# Mutating a nanobody against a Bacillales group-specific protein

The nanobody covered a helical surface on a group-specific protein from Bacillales, whose sequence here may represent a single domain. On that surface, acidic and basic side chains surrounded a less polar patch.

Target sequence: MKVESEKALRVKSLSQDILEHLMEDSTSYNHEDLKHVIEMLSRSVSDLATLYTDRECDHETALKGTISKMRISYNVLQYKETSKLVRKQDKYHPQP

Starting nanobody: EVQLVESGGGLVQAGGSLRLSCVASGITLDDDGLAWYRQPPGNERDWVATIIDGDTSYADSVKGRFTVSRDNAKNTLYLQMNSLEPEDTATYYCWDYENYIWGQGTLVTVSS

Modelled complex:
Amino acid sequence: MKVESEKALRVKSLSQDILEHLMEDSTSYNHEDLKHVIEMLSRSVSDLATLYTDRECDHETALKGTISKMRISYNVLQYKETSKLVRKQDKYHPQP
Amino acid sequence: EVQLVESGGGLVQAGGSLRLSCVASGITLDDDGLAWYRQPPGNERDWVATIIDGDTSYADSVKGRFTVSRDNAKNTLYLQMNSLEPEDTATYYCWDYENYIWGQGTLVTVSS
């Protein structure tokens, strides 16, 4: 399978992961985190549109950047959900 | 072994400036999405700023006052903080979205 195919499948998988997380998550996020996620996803859509419209675009670099921004989005949603549940601890790394 | 180490925190008067640094070892920061978070005393960690691919994003509370940047040659992430306010008092952490690691934090105290 081509490397471009694999990155595109990764983008699809991340999109599904984010949607699945949001569907099962009943907590409210603060607006700063949501704006951050919306910004990253909007930039991801822009990257993907560029792949379609710009024949000179480096597809490997654009897909890598898209994957990174979608991972930021997923991380923010996961991290803030965890942080919101725990308010009383001195340190806040995932594994106390 | 992979580490992020923050430095540059301290006590500063309201209206003052500080520059924080986050130095990586064991990894290169190159293309990684990187962020600054802060934890005010007795509160949860809050997002401050993110940098990826030369693009920057900021929380509304710091927009126009803080600037995130990176120097890949020094494997370092920076946060320039200007016009500091007492509500900026917090421990500041850097975060690497690719490797899922935090730094140990650097304390910033802004006095009135």
């Amino acid at each position: 399978m081509k490397v471009e195919s694999e990155k595109a499948l990764r983008v699809k998988s991340l999109s599904q992961d984010i949607l699945e997380h949001l569907m099962e998550d009943s907590t409210s996020y603060n607006h700063e985190d949501l704006k951050h996620v919306i910004e990253m996803l909007s930039r991801s859509v822009s990257d993907l549109a560029t792949l379609y419209t710009d024949r000179e675009c480096d597809h490997e670099t654009a897909l890598k950047g898209t994957i990174s921004k979608m991972r930021i989005s997923y991380n923010v949603l996961q991290y803030k959900e965890t942080s919101k549940l725990v308010r009383k601890q001195d340190k806040y790394h995932p594994q106390p | 072994e992979v580490q992020l180490v923050e430095s540059g925190g301290g006590l500063v008067q309201a209206g003052g400036s500080l520059r924080l640094s986050c130095v990586a070892s064991g990894i290169t920061l190159d293309d990684d999405g990187l962020a600054w978070y802060r934890q005010p005393p007795g509160n949860e960690r809050d997002w401050v700023a993110t940098i990826i691919d030369g693009d920057t994003s900021y929380a509304d509370s710091v927009k126009g006052r803080f600037t995130v940047s990176r120097d890949n040659a020094k494997n370092t992430l920076y946060l320039q903080m200007n016009s500091l306010e007492p509500e900026d008092t917090a421990t500041y952490y850097c975060w690497d979205y690719e490797n899922y690691i935090w730094g140990q934090g650097t304390l910033v105290t802004v006095s009135s």

All structures and binding effects described here came from prediction, not from measurement. Numbering runs sequentially along each chain, without an antibody scheme.

In the starting model, the nanobody's CDR3 lay against target R71, I72 and N75, while CDR2 reached target H36, E39, R43, S68 and I72. CDR1 contributed a salt bridge from D31 to target K64, and the framework met target E32, K35, H36 and Y79. Each mutant was built on and compared with the current lead, initially this starting design. Mutations always refer to the nanobody.

## D53N/Y58W

In CDR2, D53 grazed target G65 and K69, and Y58 had no consistent contact. Owing to D53N/Y58W, the complex was predicted to weaken. The mutant could not be placed reliably, so neither the lost charge nor the larger ring could be singled out.

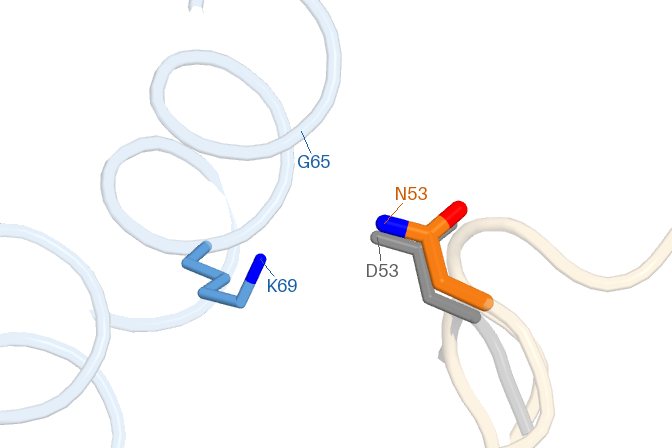
D53N beside target G65 and K69, with the old side chain in gray, the new one in orange and target residues in blue. Dashes in these pictures mark polar contacts in a single prediction; only those that persist from model to model count as bonds in the text.

## T50S

T50 in CDR2 formed a hydrogen bond with target H36. The T50S mutant, modelled with the target, was seemingly a much weaker binder. No dependable binding arrangement emerged. Serine keeps the hydroxyl, so threonine's methyl group may have helped to orient it or to fill space.

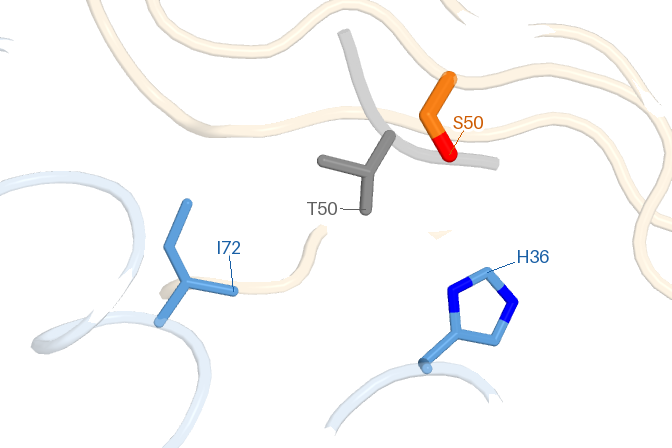
T50S with target H36 and I72.

## I52L/S57R/E98A/Y100N

In CDR2, I52 rested on target S68 and I72, and S57 hydrogen-bonded to target E39. In CDR3, E98 formed a salt bridge with target R71, while Y100 brushed R71 and N75. Together, the mutations appeared detrimental to predicted binding.

The nanobody shifted, L52 lost I72, and A98 held R71 only through its backbone. R57 paired with E39 but also lay against the like-charged target R43. These costs may have outweighed the new salt bridge.

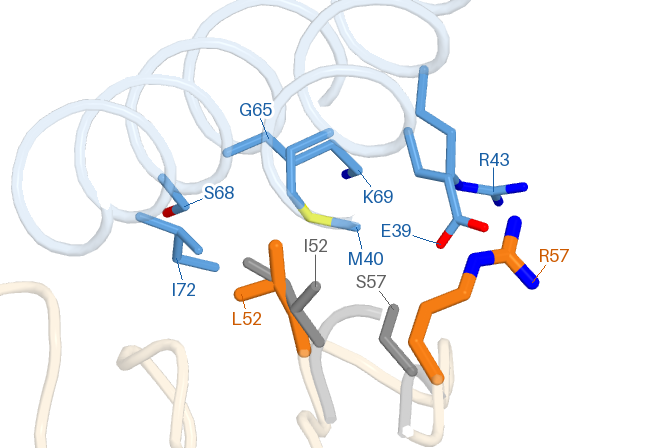
I52L and S57R among target E39, M40, R43, G65, S68, K69 and I72.

## W95F

W95 in CDR3 leaned on target N75 and hydrogen-bonded to it. The modelled interface after W95F was plausibly less stable, and the mutant's position was uncertain. Phenylalanine is smaller and lacks the indole NH, either of which could have mattered.

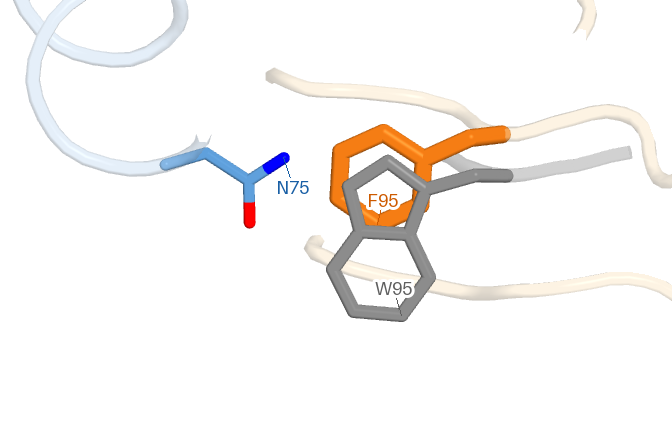
W95F next to target N75.

## E98D

E98 in CDR3 paired with the positive charge of target R71. With E98D, the predicted complex stayed about as stable as before. The salt bridge survived a shift in pose, and the backbone of nanobody T56 gained a hydrogen bond to target R43. Either acid could apparently reach the flexible arginine. The starting design remained the current lead.

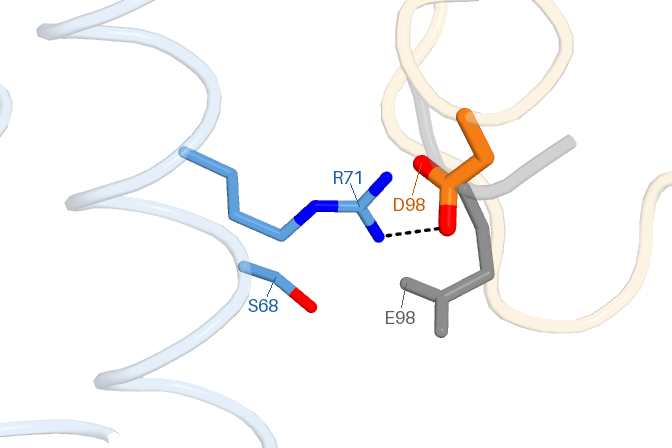
E98D with target S68 and R71.

## D53G/D55E/Y97F/Y100K

In CDR2, D53 skimmed target G65 and K69, and D55 formed a salt bridge with target R43. In CDR3, Y97 lay on target I72 and N75, while Y100 lightly touched R71 and N75. Modelled in complex, this mutant was seemingly a stronger binder, and it became the current lead.

The longer E55 bridged both R43 and K69, although it approached the acidic target D47. F97 kept the tyrosine's packing, G53 and K100 made little or no contact, and a shift in pose let the T56 backbone bond to R43. Glutamate's extra reach offered a likely explanation, but no mutation was tested alone.

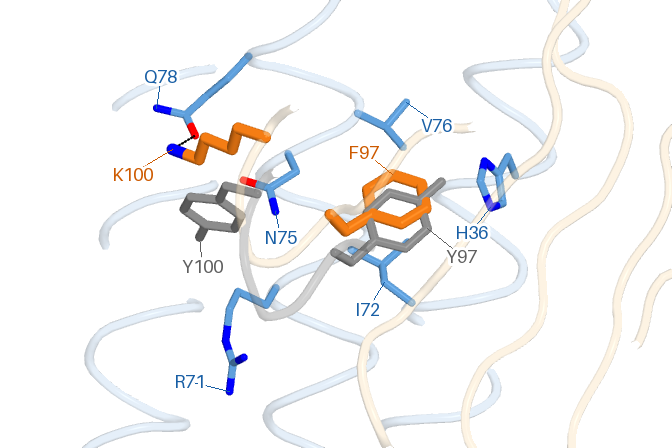
Y97F and Y100K near target H36, R71, I72, N75, V76 and Q78.

## F97I/K100S

The F97 ring sat on target I72 and N75, and K100 only grazed N75. F97I/K100S appeared to harm binding in the prediction. I97 packed against R71 and I72 instead, while S100 brushed R71. As the nanobody moved, it lost the E98 salt bridge and the T56 hydrogen bond. A branched side chain may have replaced the flat ring poorly, though K100S could have contributed.

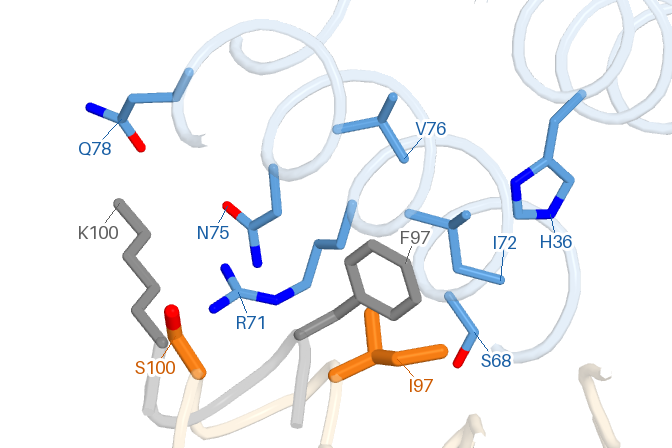
F97I and K100S with target H36, S68, R71, I72, N75, V76 and Q78.

## G33V

G33 in CDR1 made only glancing contact with target I72. After G33V, the computed interface was plausibly far less stable. V33 did pack against I72, but nanobody I52 traded target S68 for M40, and E55 lost its packing on target R43. The added bulk probably disturbed the fit of CDR2, showing that a new contact can cost more than it brings.

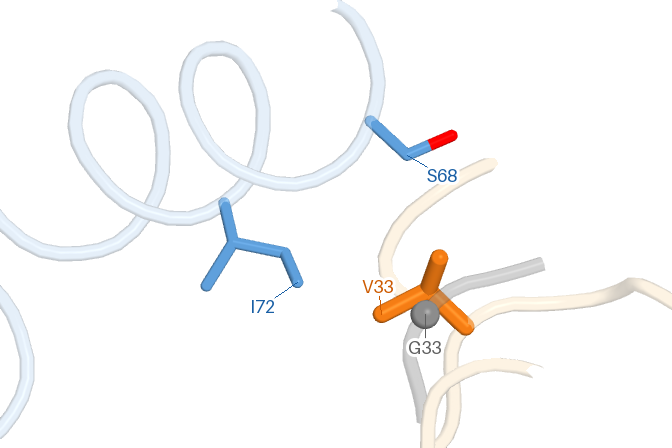
G33V beside target S68 and I72.

## T50L

The current lead retained the hydrogen bond between T50 and target H36. Owing to T50L, the complex was expected to weaken sharply, and no trustworthy pose was found. Leucine is bulkier and has no hydroxyl. Taken with T50S, this suggested a need for both threonine's shape and its polar group.

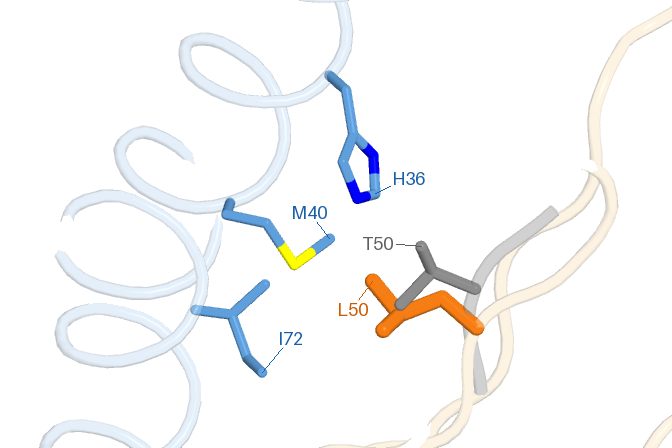
T50L near target H36, M40 and I72.

## E98F

E98 still formed its salt bridge with target R71. The E98F mutant was seemingly a stronger binder in the model and became the current lead.

F98 spread across target S68, R71 and I72, and neighbouring F97 gained contact with target H36. An aromatic ring can lie along an arginine side chain while covering nearby hydrophobic surface. That packing was probably worth more than the salt bridge, since charge pairs at an interface compete with water.

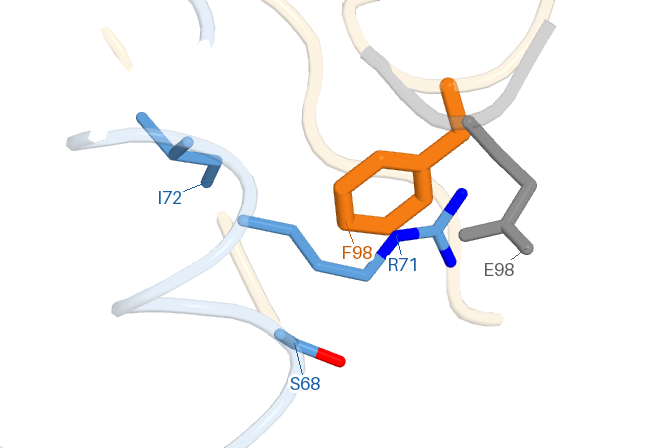
E98F with target S68, R71 and I72.

## F98S

F98 now covered target S68, R71 and I72. F98S appeared unfavorable for modelled binding. Serine made no lasting contact, F97 lost H36 and its backbone hydrogen bond to target N75, and D31 parted from target K64. The ring at 98 therefore seemed to steady other contacts too, and removing the acid was not enough by itself.

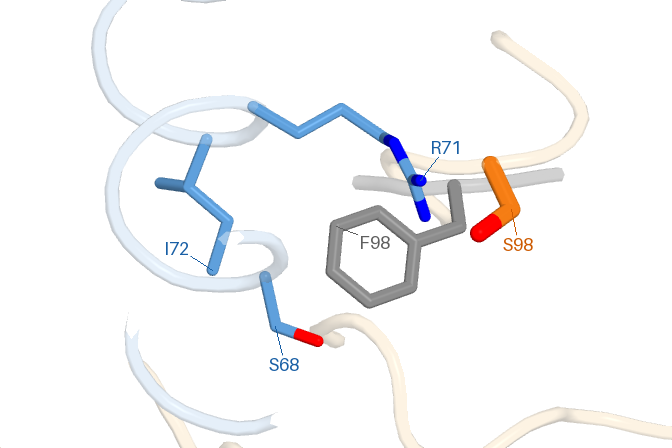
F98S alongside target S68, R71 and I72.

## A59H/F97Q/N99E/I101V

A59 in CDR2 rested against target E32. In CDR3, F97 contacted target H36, I72, N75 and V76, whereas N99 and I101 had no regular partners. The predicted interface after these mutations was plausibly much less stable, with no reliable placement of the nanobody. Replacing the well-packed ring with polar glutamine was the likeliest cause, but the effects could not be separated.

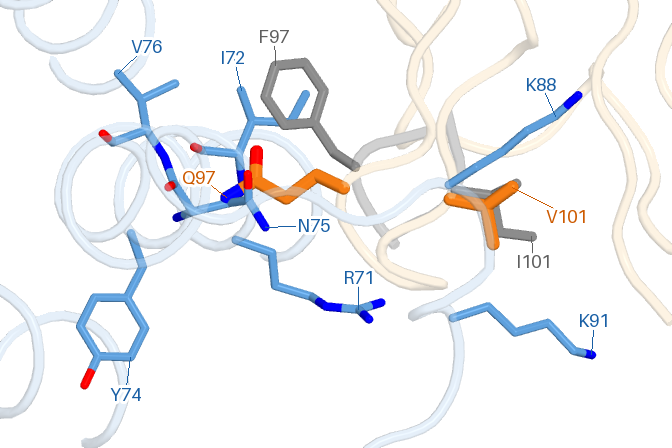
F97Q and I101V, with the mutant laid onto the earlier design's pose, near target R71, I72, Y74, N75, V76, K88 and K91.

## T56E/F98Q

T56 in CDR2 bonded to target R43 through its backbone, and F98 lay over target S68, R71 and I72. With T56E/F98Q, the modelled complex weakened.

E56 kept the backbone bond, but Q98 scarcely reached R71, and F97 again lost H36 and its hydrogen bond to N75. The shifted pose added polar contacts, including a salt bridge from nanobody D32 to R71, which apparently did not compensate. The resemblance to F98S pointed toward the missing ring.

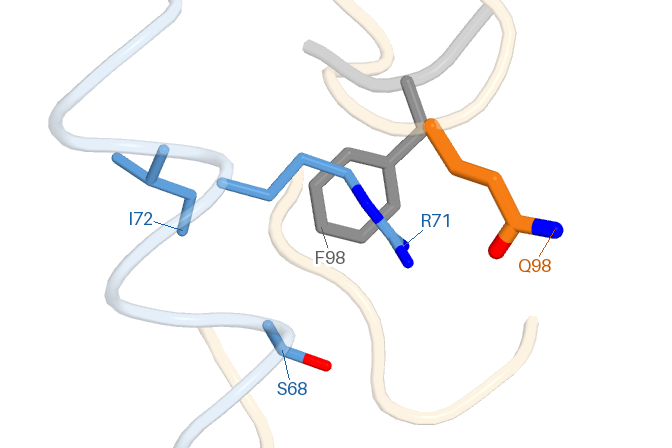
F98Q with target S68, R71 and I72.

## T56I

The contact from T56 to target R43 was a main-chain hydrogen bond. The T56I mutant was seemingly a far weaker binder in the prediction, and its pose was unresolved. The contacts did not explain this, since isoleucine offers the same backbone groups.

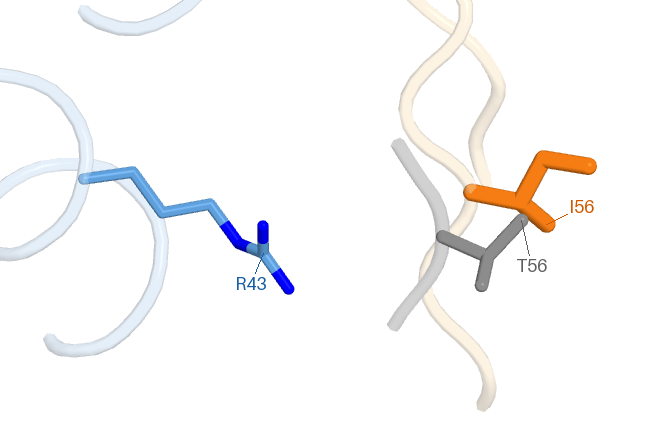
T56I next to target R43.

## F97L

F97 nestled among target H36, I72, N75 and V76, with its backbone bonded to N75. F97L appeared highly detrimental to computed binding, leaving no convincing pose. Leucine is also hydrophobic, so this single mutation suggested that the size and flatness of the ring mattered.

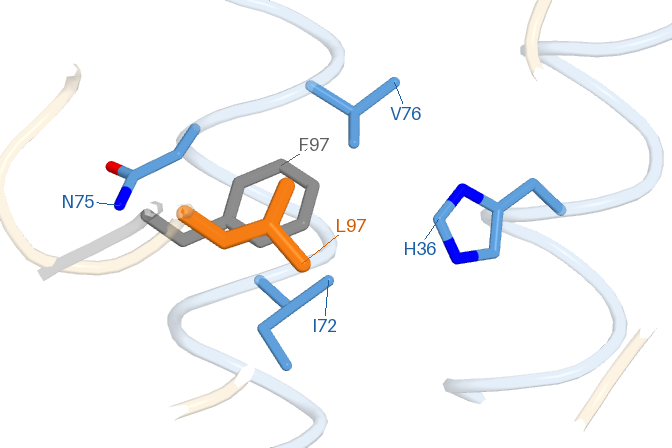
F97L among target H36, I72, N75 and V76.

## I52V/G54D

In CDR2, I52 lay against target S68 and I72, while G54 had no persistent contact. The modelled interface after I52V/G54D was plausibly more stable, and this mutant became the current lead. V52 kept only I72, and D54 found no regular partner, so the contacts did not account for the gain. A smaller side chain might have eased crowding, or the acid might have complemented the target's basic residues from a distance.

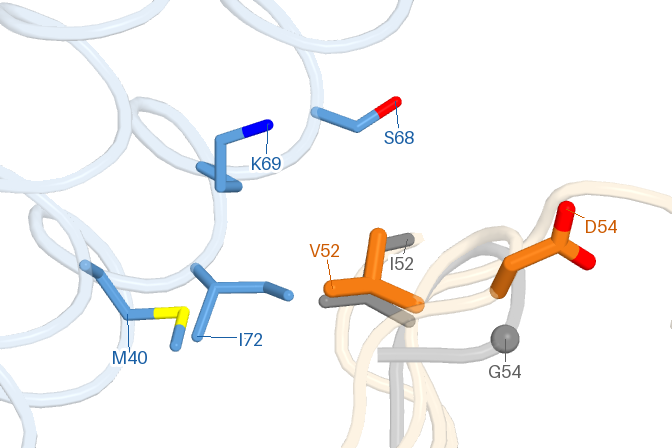
I52V and G54D near target M40, S68, K69 and I72.

## T56E/F97H

T56 held target R43 through its backbone, and F97 occupied the patch around target H36, I72, N75 and V76. Owing to T56E/F97H, the complex was predicted to weaken greatly.

The nanobody adopted a different pose, with E56 out of contact and H97 against target L14 and Y74, hydrogen-bonded to D17. T56E had preserved its bond in an earlier mutant, so suspicion fell on the smaller, more polar histidine.

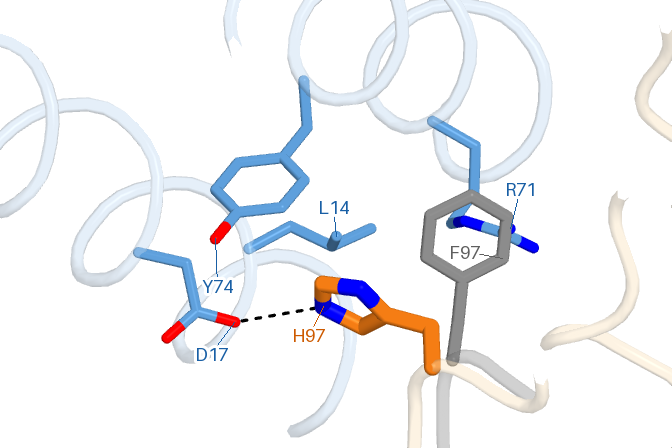
F97H, with the old binder laid onto the new pose, near target L14, D17, R71 and Y74.

## G33F/T50V/V52T/F97Y

G33 brushed target I72, T50 hydrogen-bonded to H36, V52 packed against I72, and F97 filled its patch beside N75. Modelled with the target, this mutant was seemingly a much weaker binder and had no dependable pose. Bulk at 33 and loss of the hydroxyl at 50 echoed earlier setbacks, though neither was isolated here. Tyrosine at 97 had been accommodated in the starting design.

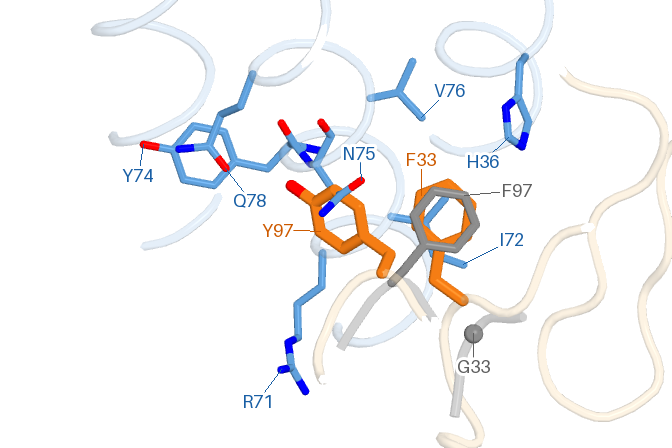
F97Y and G33F, with the mutant laid onto the earlier design's pose, near target H36, R71, I72, Y74, N75, V76 and Q78.

## What the predictions favor at this surface

The best design overall carried I52V/D53G/G54D/D55E/Y97F/E98F/Y100K. It was predicted to bind far better than the starting nanobody, although confidence in its interface was only moderate.

Final nanobody: EVQLVESGGGLVQAGGSLRLSCVASGITLDDDGLAWYRQPPGNERDWVATIVGDETSYADSVKGRFTVSRDNAKNTLYLQMNSLEPEDTATYYCWDFFNKIWGQGTLVTVSS

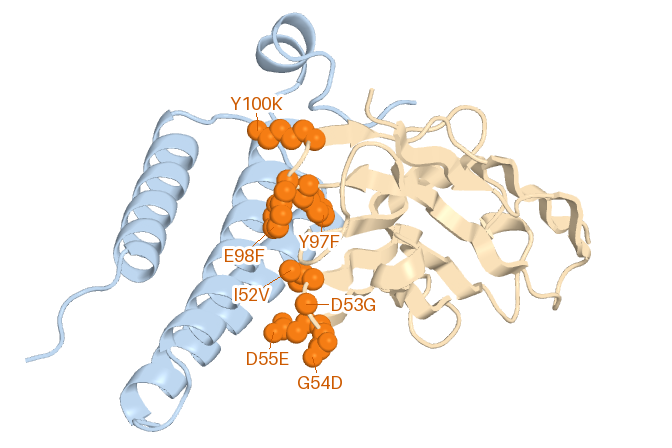
The final complex, with the target in pale blue, the nanobody in pale orange and side chains that differ from the start as orange spheres.

The predictions favored adjacent aromatic rings in CDR3, flanking target I72. Nanobody F97 covered H36, I72, N75 and V76, while F98 covered S68, R71 and I72. They also favored keeping T50 for its hydrogen bond to target H36, threonine at 56 with its backbone on target R43, and tryptophan at 95, which ended against target Y79. Framework W47 packed against H36 as well.

Around this core, the preferred design placed acids opposite the target's basic residues: E55 with R43 and K69, D31 with K64, and D60 with K35. A compact hydrophobic V52 sat on I72. Both V52 and E55 arrived with other mutations, so their individual value remained uncertain.

The models argued against bulk at 33, serine or leucine at 50, isoleucine at 56, aliphatic or small polar replacements at 97, and giving up the ring at 98. Added contacts did not guarantee stronger predicted binding when they disturbed the existing fit.